# Designing a nanobody against a DUF6876 protein

The target was a DUF6876 domain-containing protein from Xanthocytophaga, and the sequence used may represent just one domain of it.

Target sequence: MIASSMNESSSNGSSNRIPNLNQQLAHFTGSEYYYRHMLSRLYYTEGVQYLAQTYRCYWLLDKILIEAALNKNLLKEDFQVWKLTWLREDVFELHCLDGNDRELFKEVIPYSDFVADHLTLWFSDGVLLLPTEY

The binder was a 117-residue nanobody, numbered here sequentially along its chain rather than by an antibody convention.

Starting nanobody: QVQLQESGGGLVQAGGSLRLSCKASGITVSNYAMTWYRQAPGKERELVALITTDGYIATVDSVKGRFTISRDNVQNTVYLEMNNLKPEDTAVYYCNAVDMAREVEYWGQGTQVTVSS

A model of the two together, with the target as the first chain:
């Protein structure tokens, strides 16, 4: 589950990081093509595909979509808000909320080289998407 | 020619144990994400457990703590160890191999597991 990406420079922890990756992805405002995630049989958008490829975080798609497919607390939720948040060093927290900020899932990710402090994805009707693609 | 051959199914009483095997030929299991699915009569096929190429393991909540997936790269075989079996585990169990980069997948023919009370 270790994502590989390179930071070109480092001065201290959070100061070299992208504060909110969603801002870098805001030009994705919809999707004409939906990618099938073969392990979970669920789908993701063009914007999510670009995210995974560009920032080398296919592991995050795997984690989210496998949980969405297998976790009984998530199976009945048509709408899920997934947040990846940097905690310290290489440690992240992956958090899933429903549309009313109720916690459905939380896990500490003990190591990732993910370059952003915050990323929000939505899962709606079997599709993982960027909020701007809704 | 790629083949996935499941074995180890059968009839077992509730509370019993079985170990399913999926022996692969024509592929190397460590290069694929390997998954066990099951399908009970009248129901859709459901994911039971998987192991990715980098060793990440996931299992469906209904079997967590009872079923364990593992991979033996020397034998080119994936296992599903099933303990404390329940009648609702009765299904045909299928092995699946996925290469996500090439968008290729293979299925075994399935092995029947029947759990009686």
């Amino acid at each position: 589950m270790i994502a590989s990406s390179m930071n070109e420079s480092s001065s201290n922890g959070s100061s070299n990081r992208i504060p909110n990756l969603n801002q870098q992805l805001a030009h994705f405002t919809g999707s004409e093509y939906y990618y099938r995630h073969m392990l979970s049989r669920l789908y993701y958008t063009e914007g999510v595909q670009y995210l995974a490829q560009t920032y080398r975080c296919y592991w995050l798609l795997d984690k989210i979509l496998i949980e969405a497919a297998l976790n009984k607390n998530l199976l009945k939720e048509d709408f899920q808000v997934w947040k990846l948040t940097w905690l310290r060093e290489d440690v992240f927290e992956l958090h899933c909320l429903d549309g009313n900020d109720r916690e459905l899932f939380k896990e500490v990710i003990p190591y990732s080289d993910f370059v952003a402090d915050h990323l929000t994805l939505w899962f709606s009707d079997g599709v993982l998407l960027l909020p701007t693609e809704y | 020619q790629v083949q996935l051959q499941e074995s180890g199914g059968g009839l077992v009483q509730a509370g019993g144990s079985l170990r399913l095997s999926c022996k692969a030929s024509g592929i190397t299991v460590s290069n694929y994400a390997m998954t066990w699915y099951r399908q009970a009569p009248g129901k859709e096929r459901e994911l039971v457990a998987l192991i990715t190429t980098d060793g990440y393991i996931a299992t469906v909540d209904s079997v967590k703590g009872r079923f364990t997936i593992s991979r033996d790269n020397v034998q080119n075989t994936v296992y599903l160890e099933m303990n404390n079996l329940k009648p609702e585990d009765t299904a045909v169990y299928y092995c699946n191999a996925v290469d996500m980069a090439r968008e290729v997948e293979y299925w075994g023919q399935g092995t029947q597991v029947t759990v009686s009370s």

The site had two parts in the starting model. Target Met38 and Leu39, in a loop, and the nearby strand residue Arg41 met the binder's CDR3, CDR1 and framework Tyr37. A target helix carrying Ile66, Leu70 and Lys72 faced CDR2 and the adjoining framework.

Every structure and binding outcome here was computed, and none was measured. Each variant was compared with its parent, the best design up to that point, and all mutations were in the binder.

1. Val98 to Lys and Glu105 to Tyr, both in CDR3, were predicted to diminish binding sharply. In the parent, Val98 lay against target Met38 and Leu39, while Glu105 touched Met38 and formed a salt bridge with target Arg41. The variant could not be placed reliably. Putting a charge beside greasy side chains and removing the arginine's acidic partner could each have hurt.

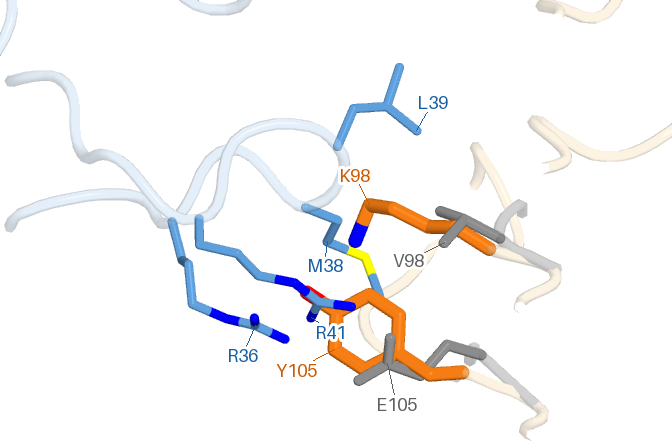
Val98 to Lys and Glu105 to Tyr laid onto the parent's pose, with old side chains gray, new ones orange, and target Arg36, Met38, Leu39 and Arg41 blue. The close-ups each come from a single predicted structure, whose polar contacts are dashed; only those that persist from model to model count as bonds in the text.

2. Glu103 to Gln with Val104 to Thr left the modelled interaction about the same. Both CDR3 positions grazed target Met38 before and after, and Gln103 also brushed target Arg36. Such light contact may explain why these similarly shaped replacements mattered little. The parent stayed.

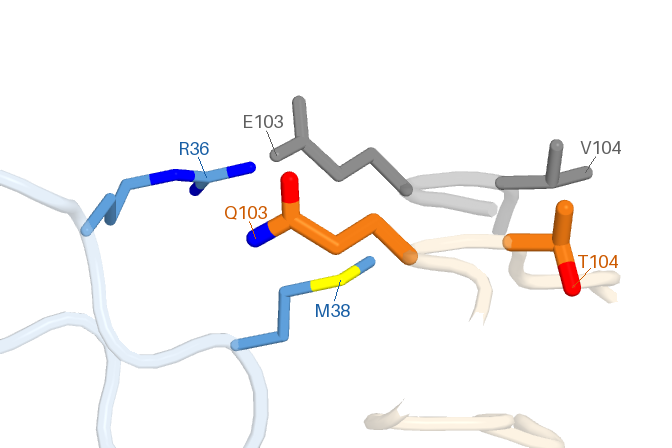
Glu103 to Gln and Val104 to Thr near target Arg36 and Met38.

3. With Leu50 to Trp in CDR2, the modelled interface deteriorated badly. Leucine had rested against Ile66 on the target helix, and the tryptophan version had no dependable docking position. The large, rigid ring probably needed more room than this spot offered.

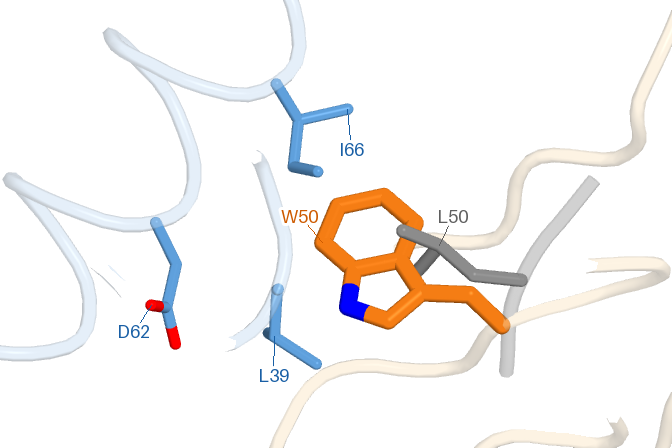
Leu50 to Trp with target Leu39, Asp62 and Ile66.

4. Thr52 to Ser and Asp54 to Leu, in CDR2, made the modelled interaction much weaker. Thr52 had only skimmed target Leu39, and Asp54 had no consistent partner, yet the variant's placement became uncertain. Those sparse contacts did not explain the loss.

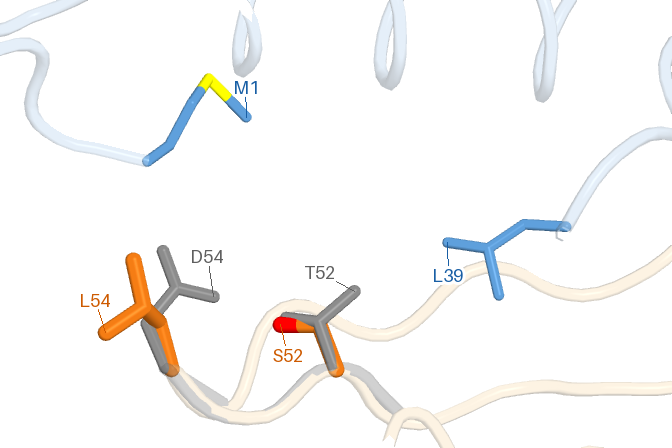
Thr52 to Ser and Asp54 to Leu laid onto the parent's pose, with target Met1 and Leu39.

5. Val98 to Ile with Glu105 to Leu was predicted to diminish binding greatly. No trustworthy complex emerged, although both new side chains were hydrophobic, like target Met38 and Leu39. As in variant 1, the acid that paired with target Arg41 was gone. That suggested the salt bridge mattered, but both variants also enlarged position 98, so the causes could not be separated.

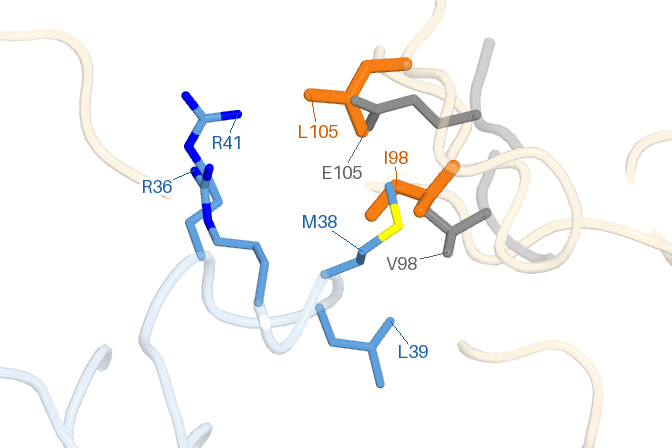
Val98 to Ile and Glu105 to Leu with target Arg36, Met38, Leu39 and Arg41.

6. Thr59 to Val, at the end of CDR2, left predicted binding essentially unchanged. Either residue just reached target Leu70, so trading a hydroxyl for a methyl apparently buried little extra surface. The mutation was not kept.

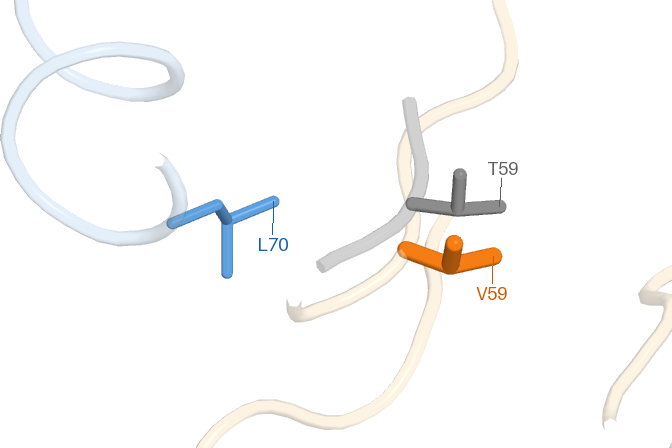
Thr59 to Val beside target Leu70.

7. When Thr59 to Val was combined with Met100 to Ile in CDR3, the modelled interaction got weaker. Met100 had lain against target Leu39, and the variant lacked a convincing bound arrangement. Since Val59 alone had been neutral, Ile100 was the likelier cause. Its bulky, wholly nonpolar branch may have fitted poorly where flexible methionine could adapt.

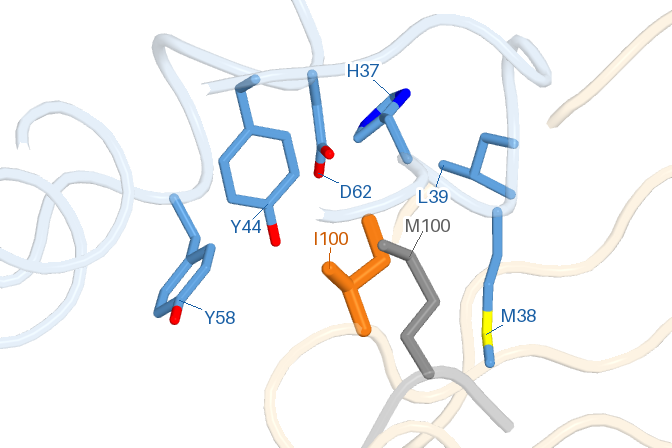
Met100 to Ile with target His37, Met38, Leu39, Tyr44, Tyr58 and Asp62.

8. Asp54 to His with Thr59 to Gly made no real difference to the modelled interface. Position 54 still had no regular partner, and position 59 remained at the fringe of target Leu70. Binder Val60 lost its contact with that leucine at no evident cost. Neither mutation was carried forward.

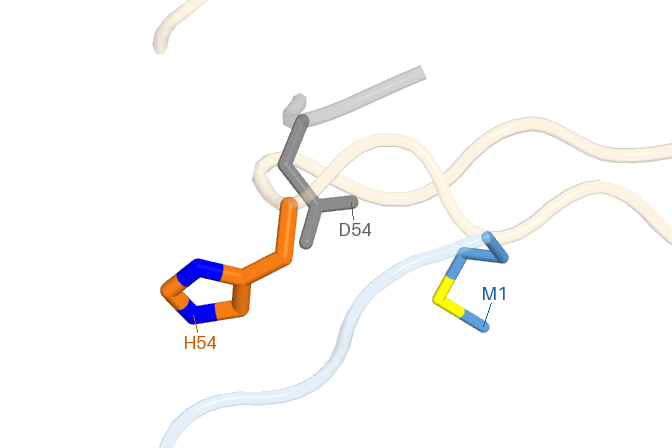
Asp54 to His with target Met1.

9. Thr59 to Gln also left predicted binding about level. The longer side chain still only glanced off target Leu70, while binder Asp61 stopped nestling against target Lys72. Position 59 seemed too peripheral for its chemistry to count, and the parent stayed.

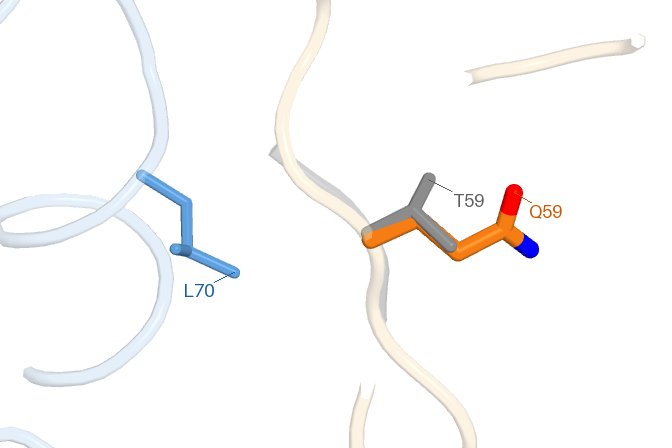
Thr59 to Gln beside target Leu70.

10. Thr52 to Ile and Tyr56 to His, both in CDR2, caused the modelled interface to deteriorate. Thr52 had been in slight contact with target Leu39, and Tyr56 had covered target Ile66. The variant's position was unresolved. A smaller, more polar ring may have covered Ile66 less well, though the change at 52 could equally have been responsible.

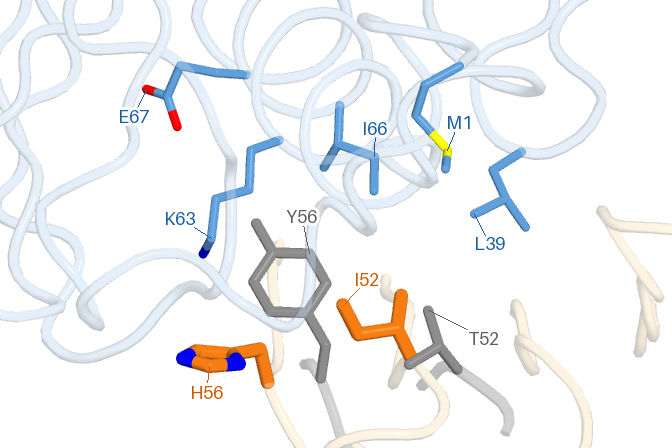
Thr52 to Ile and Tyr56 to His with target Met1, Leu39, Lys63, Ile66 and Glu67.

11. Ala33 to Gly in CDR1, together with Glu103 to Gln, was predicted to boost binding, and this variant became the parent. Position 33 eased away from target Leu39, while Gln103 settled more fully against target Met38. Binder Tyr56 gained a hydrogen bond to target Glu67, and Met100 moved from target Leu39 to His37. Binder Val60 lost its contact with target Leu70, and Asp61 its hydrogen bond to the target Lys72 backbone.

Removing the alanine's methyl may have let the nanobody reseat itself. Gln103 had brought no gain in variant 2, but it was paired with Thr104 there, so neither mutation could be credited alone.

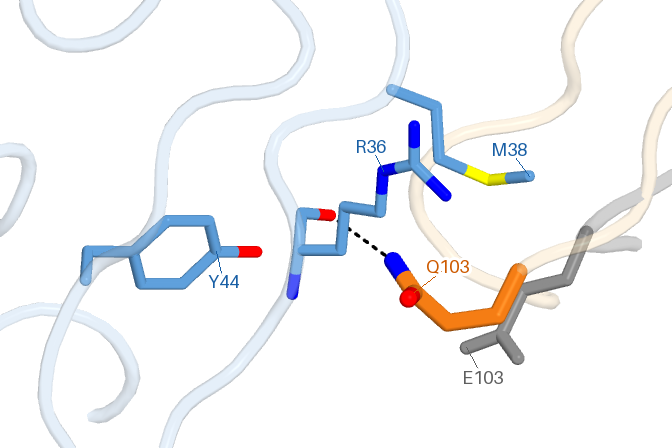
Glu103 to Gln with target Arg36, Met38 and Tyr44.

12. Gly33 to Leu made the modelled interaction far weaker. Glycine had only just touched target Leu39, and with leucine no reliable complex was found. Since alanine and glycine had both been accommodated, the likely problem was too little space for a larger side chain.

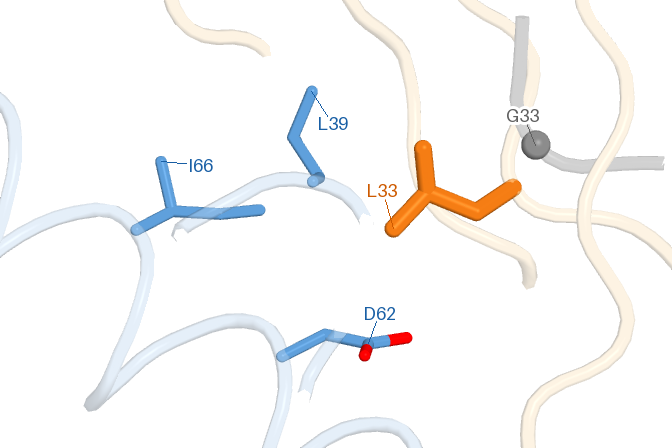
Gly33 to Leu with target Leu39, Asp62 and Ile66.

13. Gly33 to Arg with Asp54 to Glu was predicted to diminish binding severely. In the parent, these positions had lightly brushed target Leu39 and Trp59, respectively, but the variant could not be docked with any certainty. Crowding at 33 would fit the leucine result, although Glu54 may have contributed.

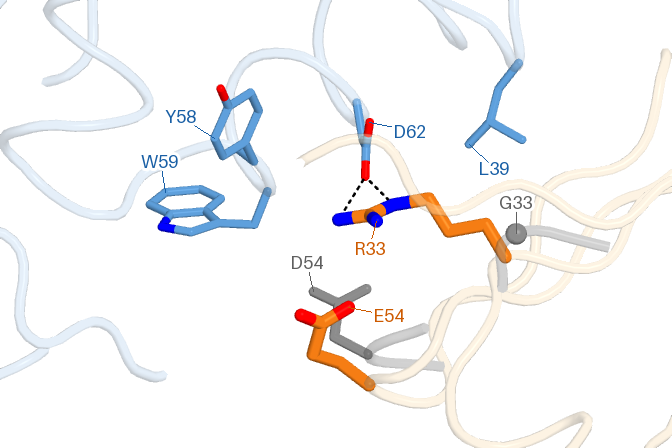
Gly33 to Arg and Asp54 to Glu with target Leu39, Tyr58, Trp59 and Asp62.

14. With Gln103 to Leu and Val104 to Tyr, the modelled interface deteriorated. Both positions lost their contact with target Met38, as did binder Met100. The more hydrophobic pair may have reshaped CDR3 and drawn it away from the methionine.

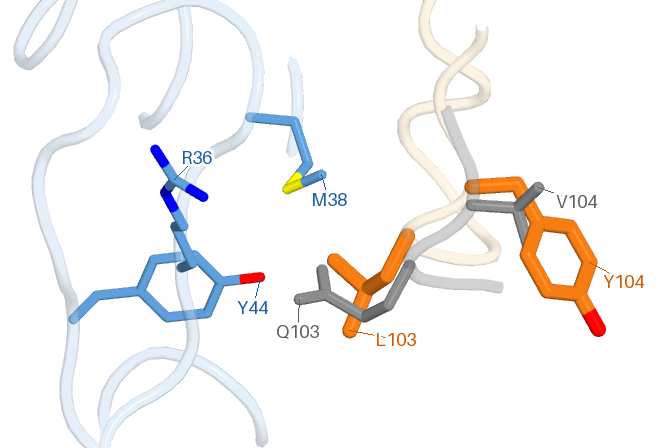
Gln103 to Leu and Val104 to Tyr with target Arg36, Met38 and Tyr44.

15. Leu50 to Phe left the modelled interaction much weaker. Leucine's fit against target Ile66 gave way to an uncertain placement, as it had with tryptophan. Both results suggested that this spot suited an aliphatic side chain better than a bulky, flat ring.

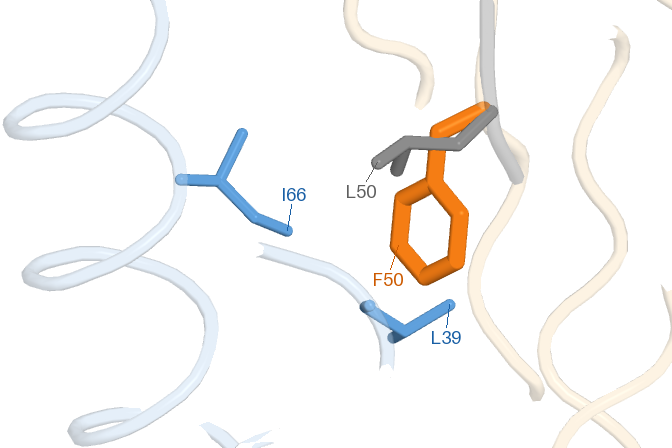
Leu50 to Phe laid onto the parent's pose, with target Leu39 and Ile66.

16. Met100 to Thr improved the modelled interface and gave the next parent. Methionine had lain against target His37 and Met38, whereas threonine sat against target Tyr58 and formed a hydrogen bond with target Asp62. Binder Gln103 also gained a hydrogen bond to target Tyr44. Threonine branches like the isoleucine tried on an earlier parent, so its smaller size and its hydroxyl were the plausible advantages.

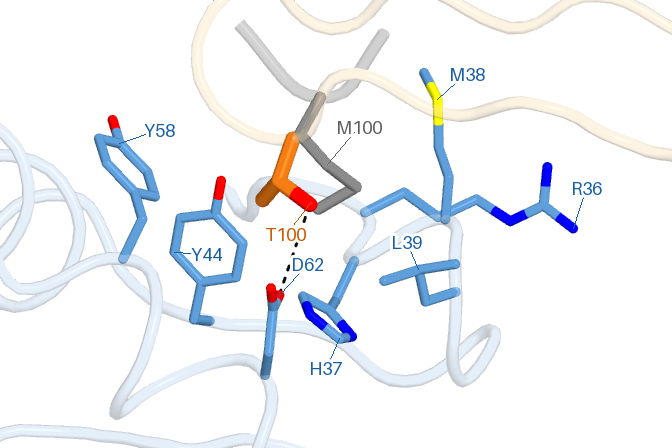
Met100 to Thr with target Arg36, His37, Met38, Leu39, Tyr44, Tyr58 and Asp62.

17. Asp54 to Ser with Ala101 to Pro made the modelled interaction stronger, and both were kept. Position 54 exchanged a contact with target Ser4 for a faint one with target Trp59. Position 101 lay against target Tyr58 before and after. Proline may have stiffened CDR3 and stacked well on the aromatic ring, while serine removed a charge near acidic target Asp62, but neither was tested alone.

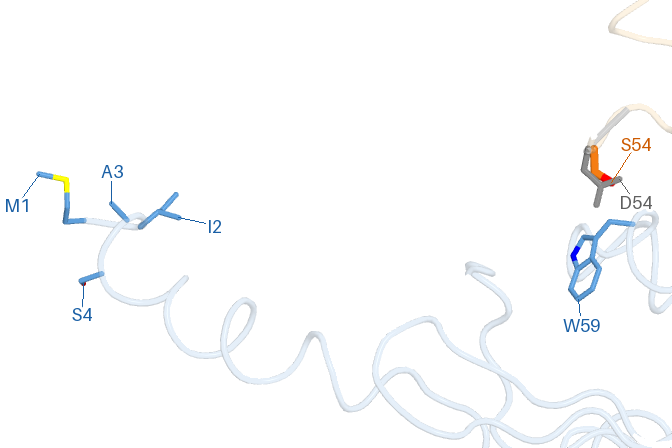
Asp54 to Ser with target Met1, Ile2, Ala3, Ser4 and Trp59.

Variant 17 was the best design overall, with a confidently modelled interface and far better predicted binding than the start. It carried Ala33 to Gly, Asp54 to Ser, Met100 to Thr, Ala101 to Pro and Glu103 to Gln.

Final nanobody: QVQLQESGGGLVQAGGSLRLSCKASGITVSNYGMTWYRQAPGKERELVALITTSGYIATVDSVKGRFTISRDNVQNTVYLEMNNLKPEDTAVYYCNAVDTPRQVEYWGQGTQVTVSS

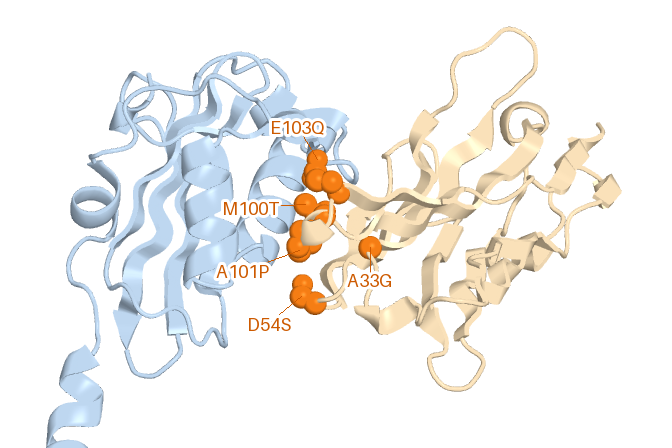
The final complex, with the target pale blue, the binder pale orange and side chains that differ from the start as orange spheres.

## What the predictions favor

Around the target's loop and strands, the predictions favored a compact hydrophobic residue, binder Val98, against Met38 and Leu39. Target Arg41 was best met by an acid, Glu105, with a hydrogen bond from Tyr37. Gln103 supplied a neutral amide that hydrogen-bonded to target Tyr44 and the Arg36 backbone while lying against Tyr35 and Met38. Small, polar Thr100 fitted against target Tyr44 and Tyr58, although its hydrogen bond to Asp62 was not seen in the final model. Rigid Pro101 also rested on Tyr58.

Along the target helix, the predictions favored aliphatic Leu50 on Ile66 and Thr52 against Asp62. Aromatic Tyr56 covered target Lys63 and Ile66 and hydrogen-bonded to Glu67, while acidic Asp61 formed a salt bridge with target Lys72.

The models argued against large side chains at binder position 33, aromatic rings at 50 and isoleucine at 100. Paired replacements at 98 and 105, at 52 with either 54 or 56, and of 103 and 104 by leucine and tyrosine also fared poorly. Position 59 tolerated varied side chains but offered no predicted gain.